# Side-chain substitutions in a minibinder against a helix-turn-helix regulator

A phenylalanine near the end of a helix offers a hydrophobic surface amid the polar and basic side chains of this site. It belongs to the target, a helix-turn-helix transcriptional regulator from the FCB group of bacteria. The structures and binding outcomes described here all come from computation, with no experimental measurement.

Target sequence: MLKFQLHILMAERGPDRPYRISEIAGMTGLQANTVSAIFNNRAKRIDLATIETLCQALDCTPGELFQFKPEPDATD

Starting 74-residue minibinder: FNLAKIAEKFAKTDSIETKKALIEEHIKEDDELLNFLQKNEDKLSKEEKDEIEDQLYKGGLAYQEMEDALEALQ

Predicted complex (target, then binder):
């Protein structure tokens, strides 16, 4: 299963503490509900532009933003 | 509202029907809490905003765990 790692990136990239959902929304221009859905993995779709924006805000790659859930055929 | 309380109830019940209802309640309360924060940002103290943000963060992590647990039961 494909999962967003937004919660991990927010914890790793936060200067003093994990970034908050509202801070990501402000940095990206995304609605807070959109960020929340990505954060808790409710989102089933994401625009390529949204991926780019999140990666720019978090200083990460798309490979860091996504992970396949561990399954027999999953790759690290 | 208290997203952590929903997660506690989820862990205490063995009923799949109740677990599904709690997940739907979590989605609703998360959205309401986000809307409340947005609408009241100027009126809330720093402490109140920090508490809401902490609930949203921890609630989102708990949501992922609840969804995964429910999926494993089905």
């Amino acid at each position: 299963m494909l999962k967003f790692q937004l919660h991990i990136l927010m914890a790793e990239r936060g200067p003093d503490r994990p970034y908050r959902i509202s801070e990501i929304a402000g940095m990206t221009g995304l609605q807070a509900n959109t960020v929340s859905a990505i954060f808790n993995n409710r989102a089933k779709r994401i625009d390529l532009a949204t991926i780019e924006t999140l990666c720019q805000a978090l200083d990460c790659t798309p490979g860091e933003l996504f992970q396949f859930k561990p399954e027999p055929d999953a790759t690290d | 509202f208290n997203l952590a309380k929903i997660a506690e109830k989820f862990a205490k019940t063995d009923s799949i029907e109740t677990k599904k209802a709690l997940i739907e309640e979590h989605i609703k309360e998360d959205d309401e809490l986000l809307n409340f924060l947005q609408k009241n940002e100027d009126k809330l103290s720093k402490e109140e905003k920090d508490e809401i943000e902490d609930q949203l963060y921890k609630g989102g992590l708990a949501y992922q765990e609840m969804e995964d647990a429910l999926e494993a039961l089905q």

Binder helix 3 supplies most of the starting interface. Its Y57 and L61 rest against that phenylalanine, target F39, and its Y63 and Q64 meet target residues F39 to R42. Its acidic D50 and D68 form salt bridges with target R20 and K3, respectively. Binder helix 2 reaches target A32, N33, S36 and R42.

Every substitution is made in the binder. Each design is built on the running best, initially the starting sequence, and compared with it.

## 1. I27M and E53K

With I27M and E53K, the binder is predicted to bind far less readily. Originally, binder I27 lies against target R42, while binder E53 lies along target R20 and hydrogen-bonds to target S22. The variant cannot be placed reliably on the target. Repulsion between the new lysine and target R20 is plausible, although the methionine may also contribute. The starting sequence stays.

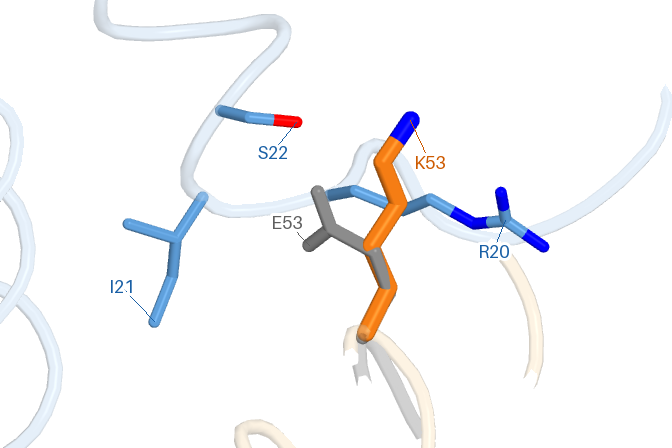
E53K, laid onto the earlier design's pose, with the old side chain gray, the new one orange and target R20, I21 and S22 blue. In every panel, a dashed line is a polar contact in that particular model; the text goes by what most predictions agree on, which may be fewer bonds.

## 2. Y63T and E71L

The computed effect of Y63T with E71L is a large reduction in binding. Binder Y63 had covered target N40 and R42, whereas binder E71 only grazed target M1. No dependable complex emerges. Threonine probably cannot span the surface that the aromatic ring covers, but the two substitutions are not separated, and neither is kept.

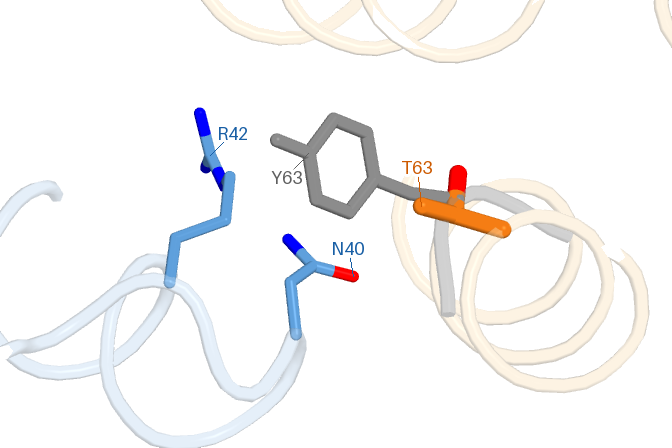
Y63T beside target N40 and R42.

## 3. T18E and Q64R

The model indicates that T18E with Q64R strengthens the interface. Binder position 18, in helix 2, has no persistent target contact in either form. Binder Q64 had hydrogen-bonded to target N41 and the backbone of target F39. Arginine gives up the N41 bond but bonds to the backbones of both target F4 and F39, lying against H7, N40 and N41.

Its length and multiple hydrogen-bond donors suit this bridge between a strand and a helix, the likeliest source of the gain. Elsewhere, binder E71 gains a salt bridge with target K3, and binder D31 loses its hydrogen bond to target N33. Both substitutions are carried forward.

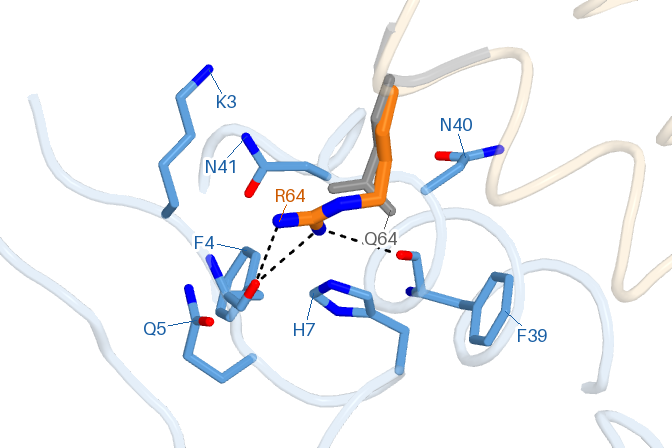
Q64R among target F4, H7, F39, N40 and N41.

## 4. I23L, I27A and D30N

Carrying I23L, I27A and D30N, the binder is expected to bind more readily. All three lie in helix 2. Position 23 remains off the interface, alanine at 27 still meets target R42, and asparagine at 30 preserves the hydrogen bond to target S36 without a charge. Binder E67 gains a salt bridge with target K3. The largely unchanged local contacts do not explain the gain. This design becomes the running best.

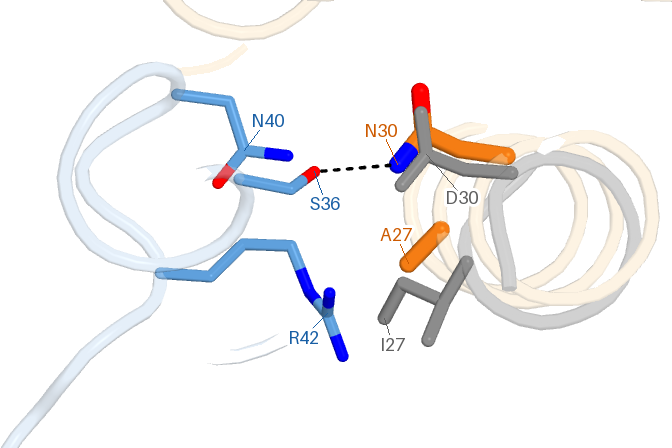
D30N and I27A near target S36, N40 and R42.

## 5. A27K, D50E and R64E

Relative to the running best, A27K, D50E and R64E greatly reduce predicted binding. Binder A27 had touched target R42, binder D50 had paired with target R20, and binder R64 had bridged two backbone segments. The new arrangement is uncertain. Glutamate cannot donate arginine's hydrogen bonds, and lysine may be repelled by target R42, so several causes are possible. All three are discarded.

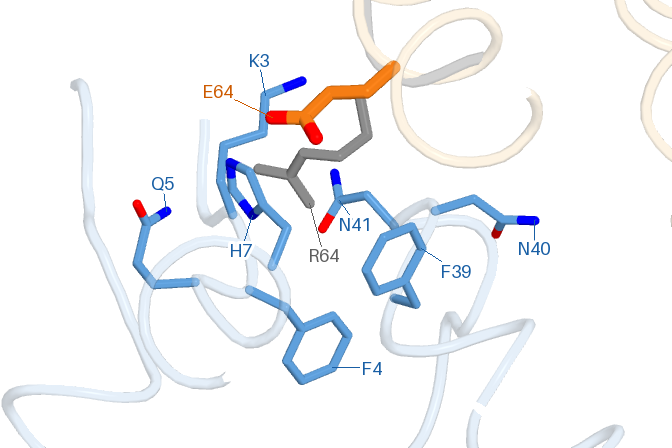
R64E, laid onto the earlier design's pose, with target K3, F4, H7 and F39.

## 6. A27I and R64N

In the model, A27I with R64N weakens the interface. Isoleucine contacts target R42, as alanine does. Asparagine hydrogen-bonds to target N41 and the F39 backbone but loses arginine's contacts with target F4 and H7, suggesting that it is too short for the bridge. The salt bridge from binder E71 to target K3 also disappears. The running best stands.

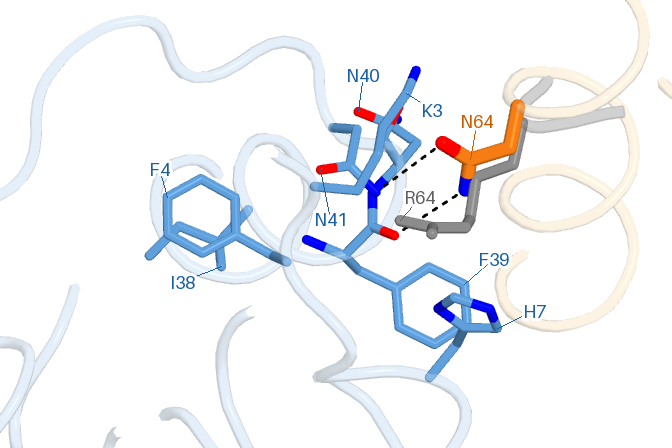
R64N with target F4, H7, F39, N40 and N41.

## 7. R64F and D68T

With R64F and D68T, the binder is predicted to bind less readily. Phenylalanine lies against target K3, H7 and N41, but its ring cannot replace arginine's two backbone hydrogen bonds. Threonine only brushes target K3, with which aspartate had formed a salt bridge. Either loss of polar contact could account for the decline, and neither substitution is retained.

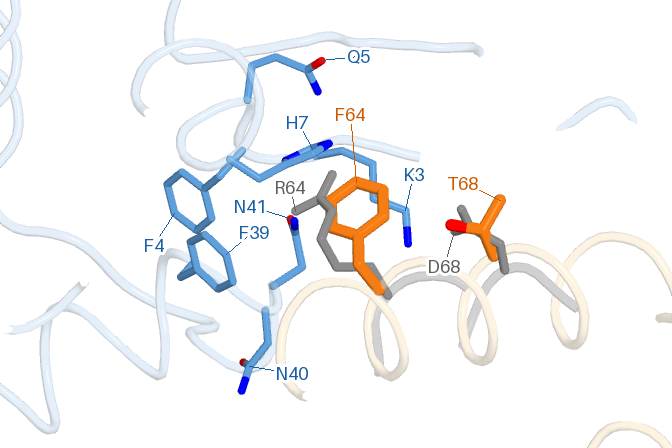
R64F and D68T near target K3, F4, H7, F39 and N41.

## 8. D31N, L61I and E67R

The modelled effect of D31N, L61I and E67R is to reduce binding sharply. In the running best, binder D31 pairs with target R42, binder L61 rests on target H7 and F39, and binder E67 engages target K3 and N41. The variant has no trustworthy placement. Removing two acids and adding a base opposite a basic surface may be responsible, as may the reshaped side chain at 61. The design is set aside.

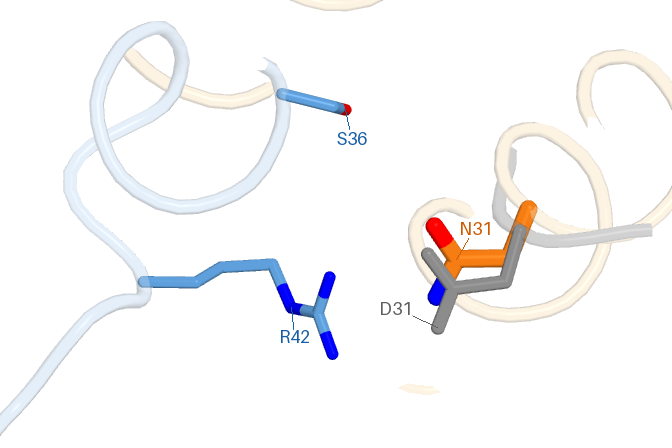
D31N, laid onto the earlier design's pose, beside target S36 and R42.

## 9. K49R and E67S

According to the model, K49R with E67S strengthens the interface. Binder position 49, in helix 3, makes no lasting target contact before or after. Serine at 67 gives up glutamate's salt bridge with target K3 and hydrogen bond to target N41. The contacts therefore do not explain the improvement, although binder D68 and E71 still pair with target K3. Both substitutions join the running best.

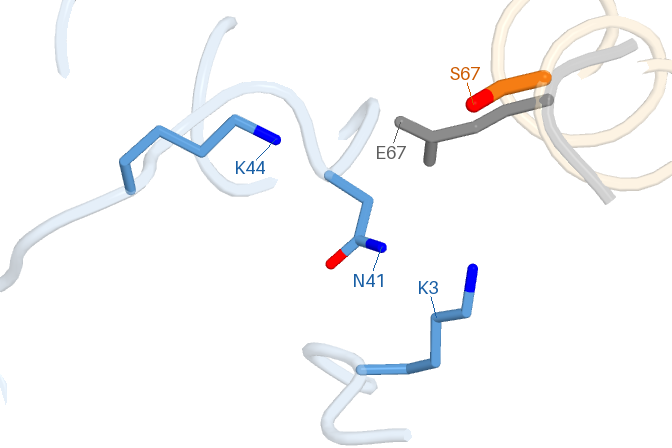
E67S with target K3, N41 and K44.

## 10. L34F and L61I

Bearing L34F and L61I, the binder is expected to bind less readily. Leucine at 34 had contacted target A32 and N33, whereas the larger phenylalanine reaches target I21, A32 and S36. Isoleucine at 61 retains leucine's partners, target H7 and F39. Branching closer to the backbone may fit that surface less well, but the contacts establish no cause. Neither substitution is kept.

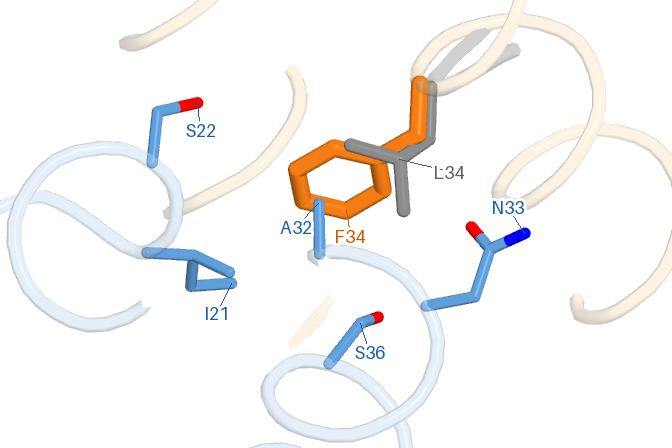
L34F among target I21, A32, N33 and S36.

## 11. L34I and E71L

L34I with E71L does essentially nothing to predicted binding. Isoleucine at 34 keeps target A32 and loses N33. Leucine at 71 still touches target M1 but cannot form glutamate's salt bridge with target K3. That bridge appears dispensable here, perhaps because binder D68 serves the same lysine. The running best is unchanged.

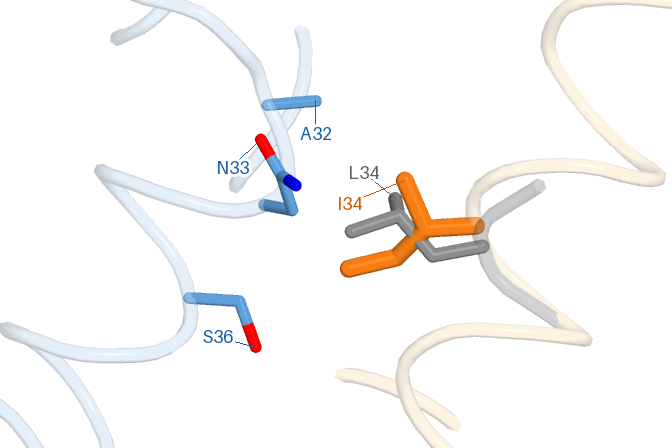
L34I beside target A32, N33 and S36.

## 12. L34Q and D50Y

The model finds that L34Q with D50Y weakens the interface. Glutamine keeps leucine's contacts with target A32 and N33, and binder N35 gains a hydrogen bond to the latter. Tyrosine at 50 lies against target R20 without aspartate's salt bridge. Losing that charge pair is a plausible cause, though greater polarity at 34 may also matter. Both are dropped.

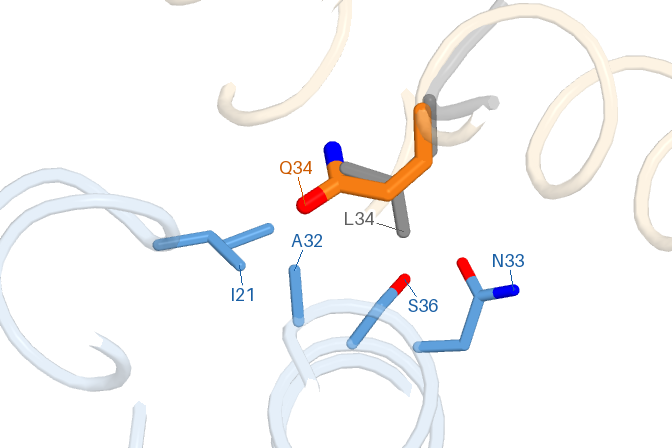
L34Q with target I21, A32, N33 and S36.

## 13. Y57F and R64Q

With Y57F and R64Q, the binder is predicted to bind much less readily. Phenylalanine at 57 lacks the hydroxyl but keeps tyrosine's contacts with target P18 and F39 and adds M10. Glutamine at 64 hydrogen-bonds to target H7, N41 and the F39 backbone, yet loses target F4. Binder E71 also loses its salt bridge with target K3.

The resemblance to design 6 points toward the loss of arginine, without excluding a role for the hydroxyl. The running best is retained.

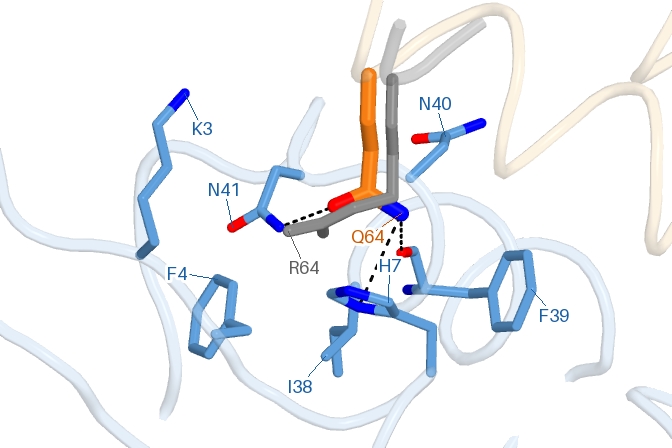
R64Q among target F4, H7, F39, N40 and N41.

## 14. N30D, G59A and L61F

The computed effect of N30D, G59A and L61F is reduced binding. Position 30 still hydrogen-bonds to target S36, position 59 remains without a stable partner, and phenylalanine at 61 meets target H7 and F39 as leucine does. These contacts leave the decline unexplained, with added bulk at 61 and restored charge at 30 both candidates. None is carried forward.

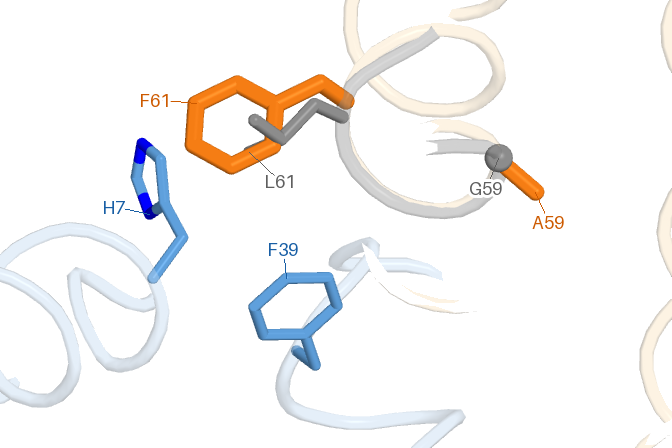
L61F and G59A with target H7 and F39.

## 15. D31Q, L34F and Q38D

In the model, D31Q, L34F and Q38D leave the interface about as strong as before. Glutamine at 31 trades a salt bridge with target R42 for contact with target N33, to which binder N35 gains a hydrogen bond. Phenylalanine at 34 again reaches target I21, A32 and S36, while position 38 loses a marginal contact with A32.

Gains and losses may cancel. The tolerance of L34F here also casts suspicion on L61I in design 10. The running best stays.

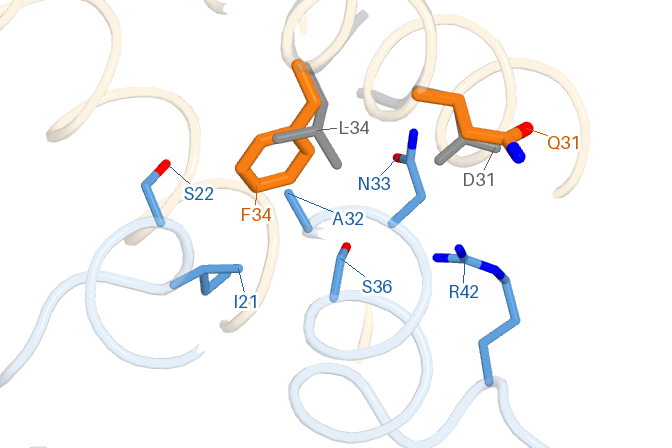
L34F and D31Q near target I21, A32, N33, S36 and R42.

## 16. A27K and Y57H

Carrying A27K and Y57H, the binder is expected to bind less readily. Lysine retains alanine's contact with target R42 but brings two positive charges together. Histidine, smaller and more polar than tyrosine, keeps target P18 and loses F39. Repulsion and lost aromatic packing may both contribute, and the design is not adopted.

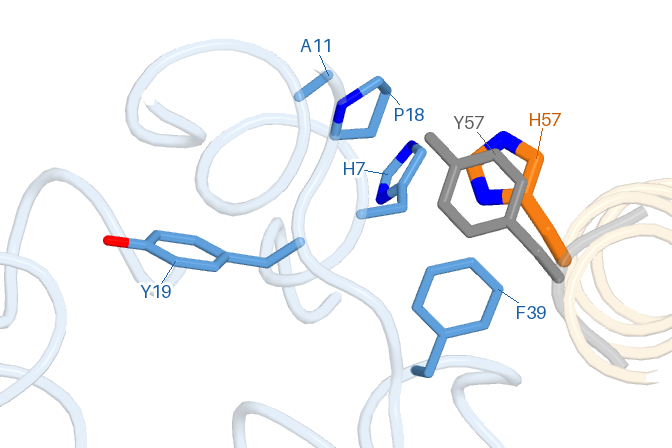
Y57H with target H7, A11, P18, Y19 and F39.

## 17. N30R and L56M

Relative to the running best, N30R with L56M greatly reduces predicted binding. Arginine loses asparagine's hydrogen bond to target S36 and approaches the positive charge of target R42. Position 56 remains peripheral, skimming target I21 and F39 as leucine and I21 and S36 as methionine. The arginine is thus the likelier cause. Neither is kept.

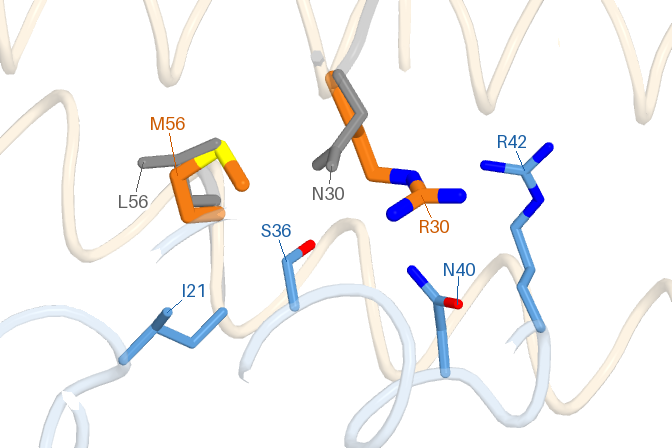
N30R and L56M near target I21, S36, N40 and R42.

## The resulting binder

Design 9 is the best overall, carrying T18E, I23L, I27A, D30N, K49R, Q64R and E67S. Its predicted binding is far better than that of the starting sequence, and its interface is modelled with confidence.

Final sequence: FNLAKIAEKFAKTDSIEEKKALLEEHAKENDELLNFLQKNEDKLSKEERDEIEDQLYKGGLAYREMSDALEALQ

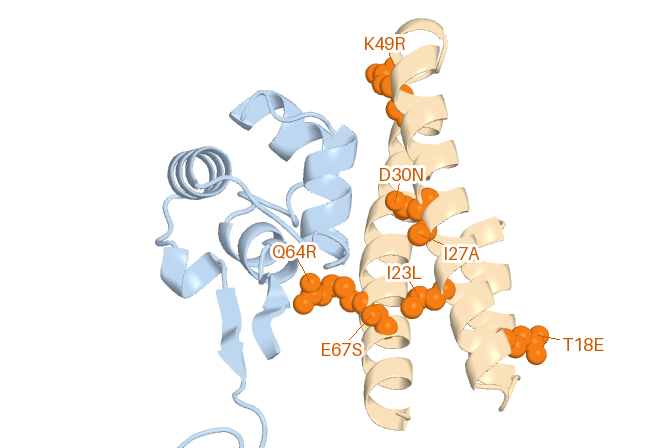
The whole final complex, with the target pale blue, the binder pale orange and side chains that differ from the start as orange spheres.

## What the predictions favor

Because every design combines substitutions, preferences at single positions are inferences. The most consistent is for arginine at binder position 64, bridging the backbones of target F4 and F39. Every design that replaces it fares worse. Nearby, the predictions favor binder Y57 against target P18 and F39, binder L61 against target H7 and F39, and binder Y63 across target N40 and R42.

Around this center, they favor acidic binder residues facing target bases: D50 and E53 at target R20, and D68 at target K3. Further acids at binder positions 67 and 71 appear dispensable. On binder helix 2, the favored combination is a small alanine at 27, a neutral asparagine at 30 bonding to target S36, and a hydrophobic residue at 34, where shape seems more flexible.

The predictions argue against shrinking the aromatic residues at binder positions 57 and 63, exchanging L61 for isoleucine or phenylalanine, and placing positive charge at 27, 30 or 53, next to the target's arginines.